Q: What are the two sequences?

A: The target is a YHS domain-containing protein from Alphaproteobacteria, possibly just one domain of it: MRSLFLRLTSLALLAAPLPAAAQAANSPAPEISVEADHLAARGYDVTAYFLQGRPLRGSKAHQTQYKGATWQFASAAALAKFKADPAVYEPQFGGYCAWAVSQGYIAPGDPEQWKIVDGKLYLNFNARAKELWEADQDDAIRRGQANWPKVLTNNQNN

The starting binder is a nanobody of 124 residues: QVQLVESGGGLVQAGGSLTLSCVASGRTLGVLNMGWFRQAPGKEREFVAAINLVFGRTNYADSVKGRFTISRDDAKNTVYLQMNSLKPEETAVYYCAAYRRLGRLTSVSQVDYWGQGTQVTVSS

The two are predicted to dock like this:
């Protein structure tokens, strides 16, 4: 047998900490797409897409917790609007890439790759994902709705 | 409806380096993975490397990991294979491949479009 028998005392090999991600391999993905900073939509103000028609960065001065994520806003007024009815402003599919969800995958949404369709906000991973999503948009929305939220536990990334 | 054109093949000494290029043209929006396969004389065509054109994820055959790097230039519809520390057993025709699905490209049976191939010869 090769050096596997010495692995019983592998305390020296375990001197480097194992990353937490390796221990969470079978955990469902979070309902809201966040980076390591726990910010939804990379800290962009999700009301701005509806109210100003463009992406705007939020700030720490105007933030709240919702569905396990931190949401930031450009103003106290925007924060107040979100808190009054988050469902109006939150991106569909937790802010994950809408095209990826339509395909049974998860990937982060880019707050600069956005579209409002029938009063609902969608984010995509990049310009290419957005182009693919728009090329068959009604079907992609329908498939995304069928896959959501099961894709958080049953997705093809795994 | 997709054309793939390889370039950059040639003769190189063992331990040397080469960069292969593959230019895609035609209806490329639906091509979601591109990659490289190779075929040595008398052998089956085998997977070398692939890149997901949407999310940028890469995957490699174990035999080339750490020595070969796949990359892309989306503006030029071009995929590159940087091959370093080349070994004589890597002498082969290298084929560009395109795959229209999102899953990882790992096998010949997945490939929707092939290039004509470029010869790489690694001399001892």
């Amino acid at each position: 047998m090769r050096s596997l028998f010495l692995r019983l005392t592998s305390l020296a090999l375990l001197a480097a900490p194992l990353p937490a991600a390796a221990q969470a391999a079978n955990s469902p993905a979070p309902e809201i797409s966040v980076e390591a900073d726990h910010l939804a939509a990379r800290g962009y103000d999700v009301t701005a897409y509806f109210l100003q028609g463009r992406p705007l960065r939020g700030s720490k001065a105007h933030q709240t917790q919702y569905k396990g994520a931190t949401w930031q806003f450009a103003s106290a007024a925007a924060l107040a609007k979100f808190k009054a009815d988050p469902a109006v402003y939150e991106p569909q599919f937790g802010g994950y890439c809408a095209w990826a969800v339509s395909q049974g995958y998860i990937a982060p949404g880019d707050p600069e790759q956005w579209k409002i369709v029938d009063g609902k906000l969608y984010l995509n991973f990049n310009a290419r994902a957005k182009e693919l999503w728009e090329a068959d948009q009604d079907d992609a929305i329908r498939r995304g709705q069928a896959n959501w939220p099961k894709v958080l536990t049953n997705n093809q990334n795994n | 409806q997709v054309q793939l054109v390889e370039s950059g093949g040639g003769l190189v000494q063992a331990g040397g380096s080469l960069t292969l290029s593959c230019v895609a043209s035609g209806r490329t929006l639906g091509v979601l993975n591109m990659g490289w396969f190779r075929q040595a004389p008398g052998k089956e065509r085998e997977f070398v490397a692939a890149i997901n054109l949407v999310f940028g994820r890469t995957n490699y055959a174990d035999s080339v990991k750490g020595r070969f790097t796949i990359s892309r230039d989306d503006a030029k519809n071009t995929v590159y294979l940087q091959m370093n520390s080349l070994k004589p057993e890597e002498t082969a025709v290298y084929y560009c491949a395109a795959y229209r699905r999102l899953g990882r490209l790992t096998s010949v049976s997945q490939v929707d479009y092939w290039g004509q191939g470029t010869q790489v010869t690694v001399s001892s």

Q: Where does the nanobody sit?

A: It covers a site that includes the target's helical residues Trp99, Ala100, Gln103, Arg128, Ala129, Glu131 and Leu132, and its loop residues Tyr105, Ala107, Phe125 and Asn126. CDR1 lies along Arg128 and Leu132, CDR2 brings the binder's Val54 and Phe55 against Trp99, and CDR3 reaches Trp99 and Tyr105. Numbering is sequential along each chain, without an antibody scheme.

Every structure here, and every gain, loss or tie, is computed rather than measured. Each mutant is made from, and compared with, the best design so far, called the parent.

Q: What does F55W do in CDR2?

A: Predicted affinity falls. The binder's Phe55 rests against the target's Trp99, Ala100, Ala107 and Phe125, and tryptophan keeps the same neighbors. The contacts do not explain the loss, though the larger ring may fit this hydrophobic patch less comfortably. Phe55 stays.

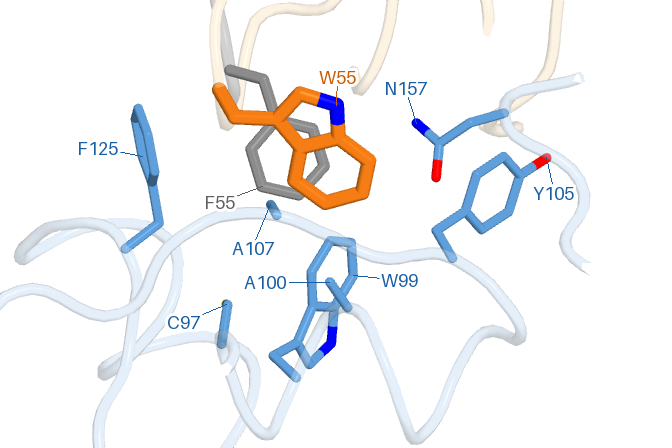
F55W near the target's Trp99, Ala100, Ala107 and Phe125, with the old side chain gray, the new one orange and target residues blue. The close-ups each come from a single predicted structure, whose polar contacts are dashed; the text goes by what most predictions agree on, which may be fewer bonds.

Q: And L32I, in CDR1?

A: It is favored by the calculation and becomes the parent. Isoleucine touches the target's Trp99 and Leu132, as leucine does, but contacts appear elsewhere: the binder's Val54 meets Arg128, its Phe55 meets Asn158, and its Leu102 forms a backbone hydrogen bond to Tyr105. Branching closer to the backbone may seat the loops a little differently while keeping the surface nonpolar.

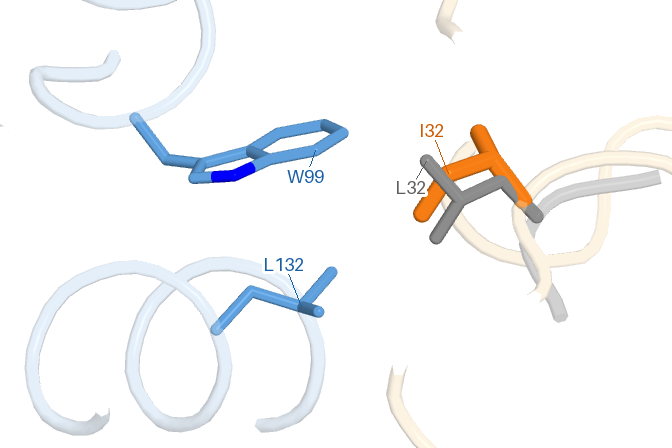
L32I beside the target's Trp99 and Leu132.

Q: How does L102Y fare in CDR3?

A: It scores below the parent, so Leu102 is kept. Tyrosine still lies against the target's Trp99, Gln103 and Tyr105, but gives up the backbone hydrogen bond to Tyr105. Both it and the binder's Phe55 lose touch with Asn158. A flat, bulky ring seems to suit this aromatic-lined spot less well than leucine.

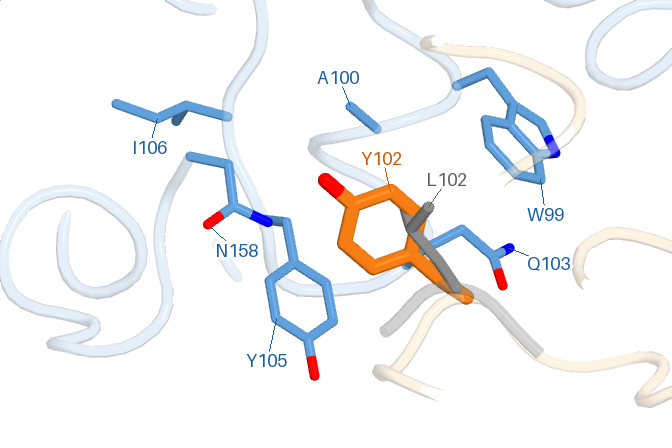
L102Y with the target's Trp99, Gln103, Tyr105 and Asn158.

Q: What about L29E+L102G?

A: The pair scores far below the parent and is dropped. No reliable binding arrangement emerges, so there are no new contacts to read. In the parent, CDR1's Leu29 leans on the target's Glu131 and Leu132, where glutamate would put like charges close together. Glycine at 102 removes the side chain that covers the target's Trp99 and Tyr105. Either change, or both, could be responsible.

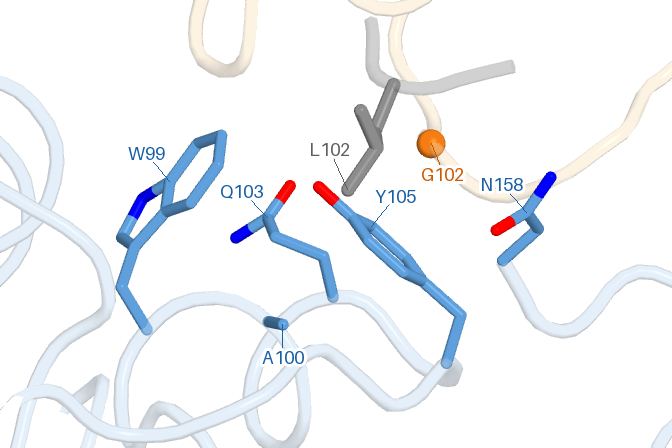
L102G, one mutation of the pair, with the target's Trp99, Gln103 and Tyr105.

Q: What happens with R57P in CDR2?

A: Predicted affinity rises, and this mutant is the new parent. The binder's Arg57 hydrogen-bonds to the backbone of the target's Asn158, whereas proline only grazes that residue, and the binder's Leu102 loses its contact there too. Lost contacts do not account for a gain. Proline restricts the backbone, so it might steady CDR2.

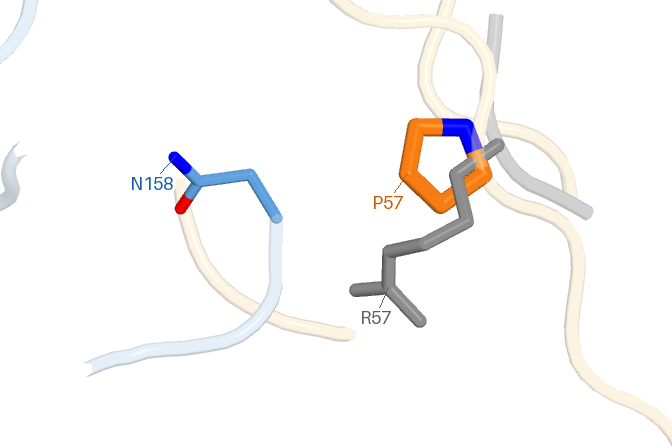
R57P near the target's Asn158.

Q: And L53R, in the same loop?

A: It is strongly disfavored by the calculation, and Leu53 remains. The leucine has only marginal contact with the target's Arg128, yet with arginine the complex cannot be modelled with confidence. A positive charge near Arg128 could be repelled, or the leucine may be needed to support the binder's own loops.

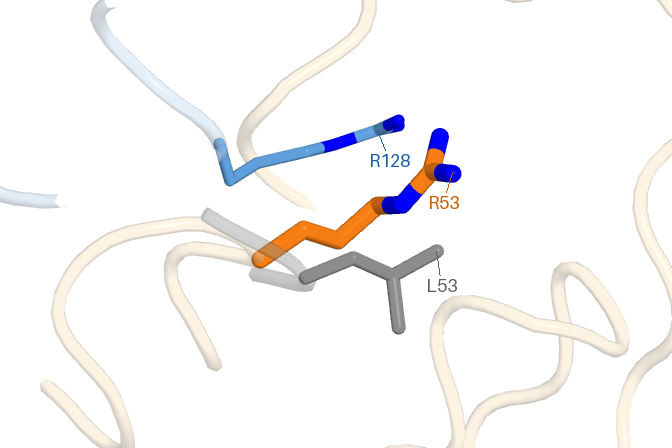
L53R near the target's Arg128.

Q: What comes of V31W+G103N?

A: Predicted affinity falls sharply, and neither mutation is kept. In CDR1, tryptophan preserves Val31's backbone hydrogen bond to the target's Arg128. In CDR3, the binder's Gly103 only brushes the target's Tyr105, while asparagine makes a backbone hydrogen bond to it, replacing the one from Leu102. That small exchange does not explain so large a drop, and the two mutations cannot be separated.

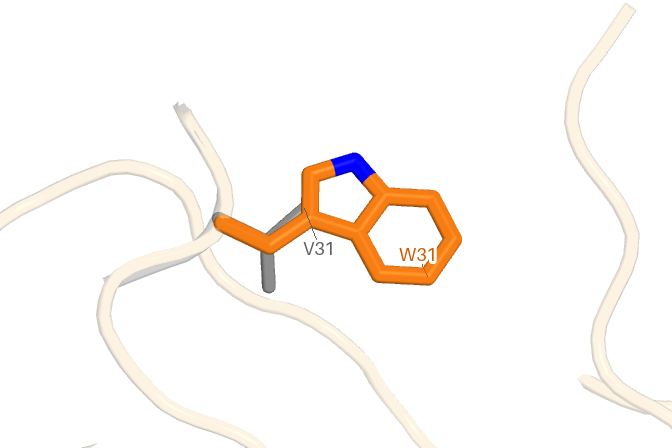
V31W, one mutation of the pair, with no target residue close enough to be drawn.

Q: How does L29I compare?

A: It scores below the parent and is set aside. Isoleucine retains the backbone hydrogen bond to the target's Arg128 and the packing against Glu131 and Leu132. With the partners unchanged, the cause is unclear, though leucine's shape may fit this helix face more closely. The swap that helps at binder position 32 does not transfer here.

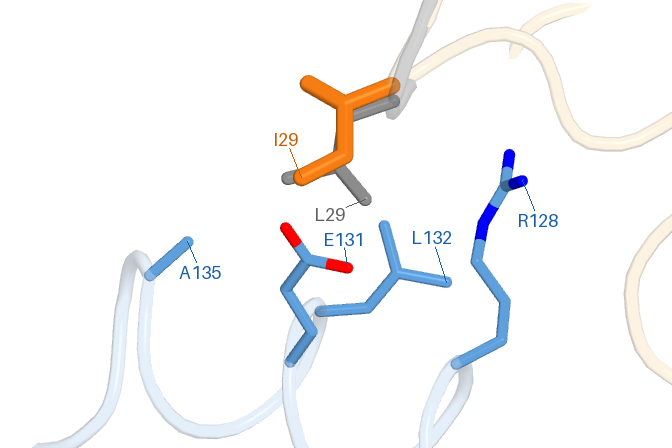
L29I against the target's Arg128, Glu131 and Leu132.

Q: And L53I?

A: The calculation disfavors it, so the parent stands. Either side chain hardly reaches the target's Arg128, but the neighboring binder residue, Val54, trades its contact with the target's Trp99 for one with Leu132. Together with the arginine mutant, this suggests that Leu53 helps position CDR2 despite its minimal contact.

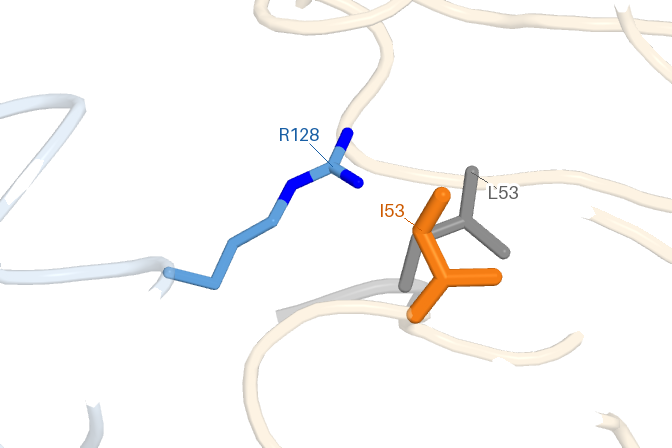
L53I near the target's Arg128.

Q: What is the result for G30R+G103K?

A: It scores above the parent, and both mutations are carried forward. In CDR1, Gly30 just skims the target's Leu132, whereas arginine reaches Asp136 and forms a salt bridge. In CDR3, Lys103 takes over from Leu102 the backbone hydrogen bond to the target's Tyr105. Replacing glycines could also stiffen the loops, but this pair alone cannot show which mutation supplies the gain.

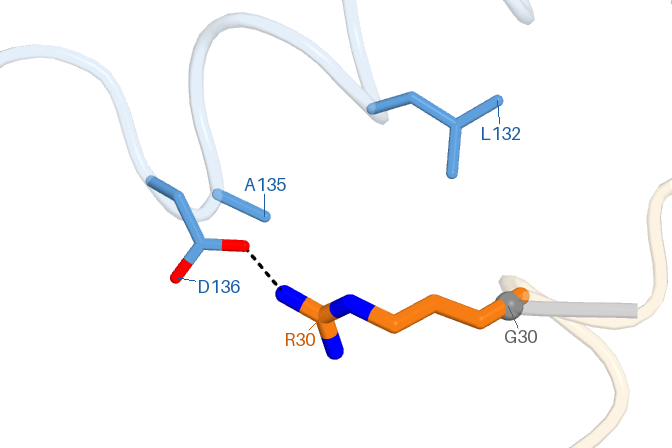
G30R, one mutation of the pair, with the target's Leu132, Ala135 and Asp136.

Q: What does L29D do?

A: Predicted affinity falls steeply, and Leu29 stays. Aspartate loses the backbone hydrogen bond to the target's Arg128 and the packing on Glu131, keeping only faint contact with Arg128 and Leu132. The effect spreads through the binder: Thr28 loses its hydrogen bond to Arg128, Arg30 its salt bridge, and Lys103 its hydrogen bond to Tyr105. A short, charged side chain seems unable to replace leucine as an anchor, particularly beside the acidic Glu131.

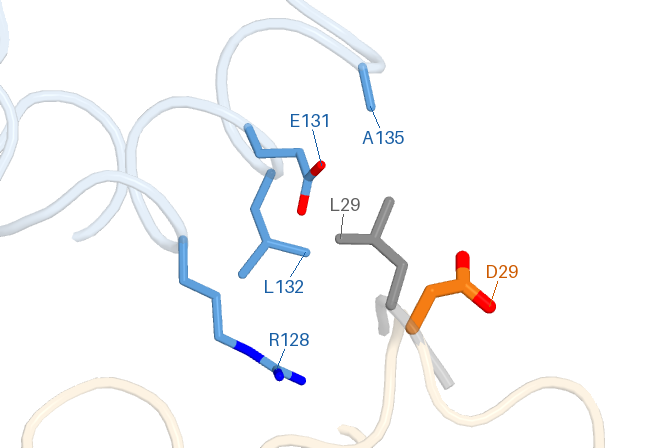
L29D with the target's Arg128, Glu131 and Leu132.

Q: What about T28Q+L102F?

A: This mutant scores far below the parent and is discarded. In CDR1, glutamine lacks Thr28's backbone hydrogen bond to the target's Arg128. Phenylalanine at 102 keeps the target's Trp99 and Tyr105 but exchanges Gln103 for Asn158. The binder's Leu29 also comes off Glu131 and its Ile32 off Leu132, which Val54 now touches. CDR1 appears to loosen, though neither mutation can be singled out.

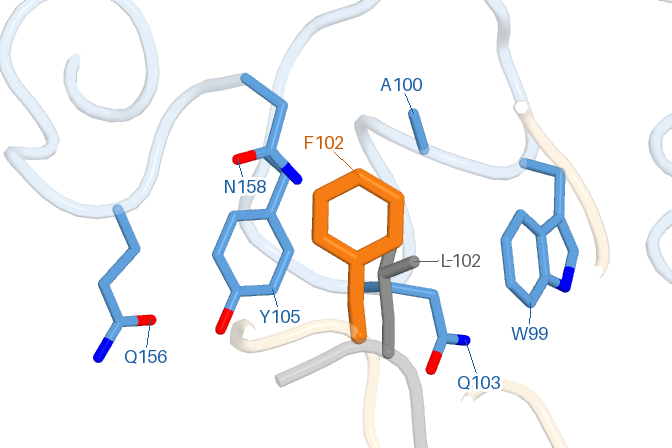
L102F, one mutation of the pair, with the target's Trp99, Gln103, Tyr105 and Asn158.

Q: How does I32N fare?

A: The calculation heavily disfavors it, and Ile32 is retained. Isoleucine bridges the target's Trp99 and Leu132, while asparagine yields no trustworthy model of the complex. An amide there would probably give up water without finding good hydrogen-bond partners, which fits leucine and isoleucine both being accommodated.

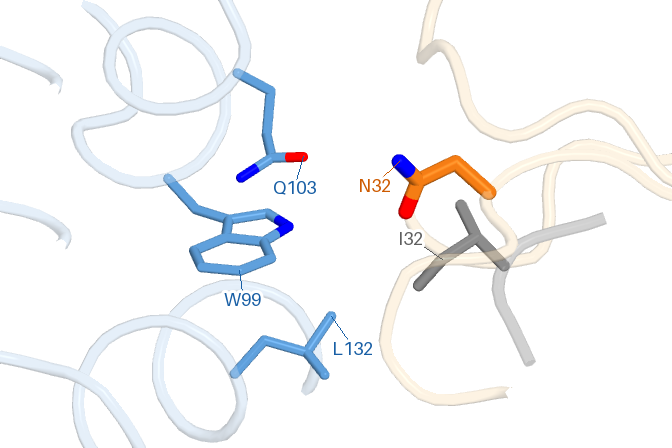
I32N with the target's Trp99, Gln103 and Leu132.

Q: And V31I?

A: Predicted affinity is essentially unchanged, and the parent keeps Val31. Both residues hydrogen-bond to the target's Arg128 through the backbone, so the extra carbon seems to add nothing to the interface.

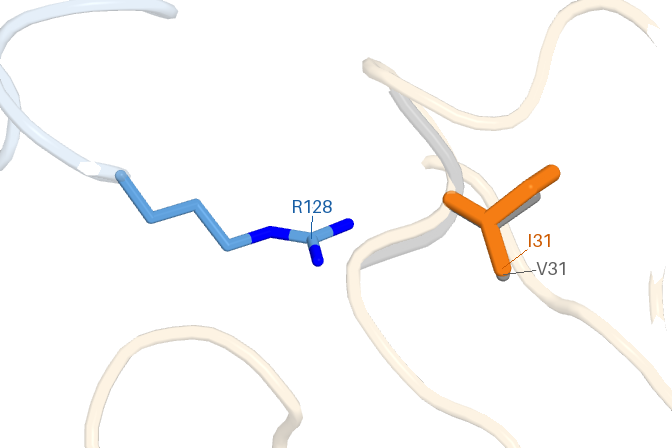
V31I near the target's Arg128.

Q: What does R30M do?

A: It scores about level with the parent, which keeps Arg30. Methionine gives up the salt bridge to the target's Asp136 and settles against Leu132 instead. The salt bridge therefore looks dispensable, perhaps because nonpolar packing makes up for it.

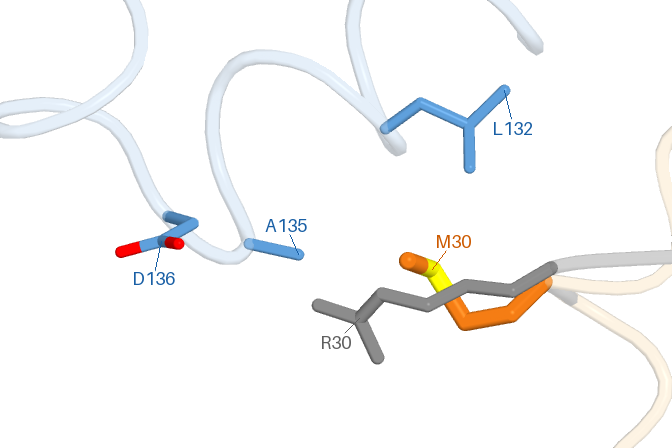
R30M with the target's Leu132, Ala135 and Asp136.

Q: Which design is best overall?

A: It carries G30R+L32I+R57P+G103K and scores far above the start, with a confidently predicted interface. Its sequence is: QVQLVESGGGLVQAGGSLTLSCVASGRTLRVINMGWFRQAPGKEREFVAAINLVFGPTNYADSVKGRFTISRDDAKNTVYLQMNSLKPEETAVYYCAAYRRLKRLTSVSQVDYWGQGTQVTVSS

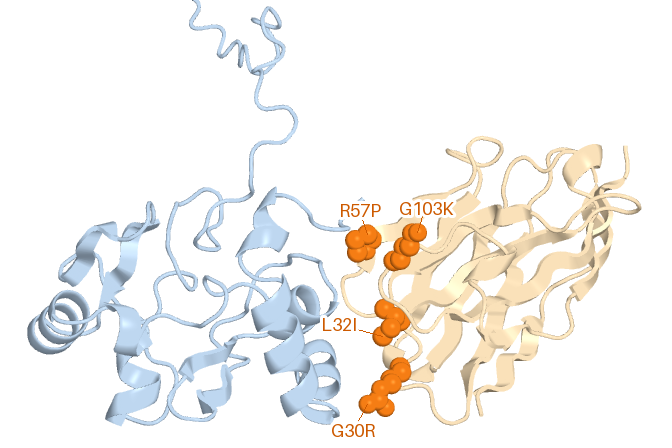
The whole final complex, with the target pale blue, the binder pale orange and the side chains that differ from the start as orange spheres.

Q: What does this target want from a binder?

A: The predictions favor closely fitting nonpolar side chains around the target's Trp99 and Leu132. On the binder, that means leucine at 29, isoleucine at 32, phenylalanine at 55 and leucine at 102, with Val54 against Trp99 and Leu53 apparently supporting the loop. Backbone hydrogen bonds complete the modelled interface, from binder residues 28, 29 and 31 to Arg128, from 54 to Asn126, and from 103 to Tyr105.

Proline is favored over arginine at binder position 57, and Arg30 and Lys103 are favored as a pair. There is some freedom at the edge, with methionine serving about as well at 30 and isoleucine at 31.

The predictions argue most strongly against aspartate at 29, asparagine at 32 and arginine at 53, each a polar or charged replacement for a hydrophobic residue. They also disfavor tryptophan at 55, tyrosine at 102 and even isoleucine at 29 or 53, so shape appears to matter as well as hydrophobicity.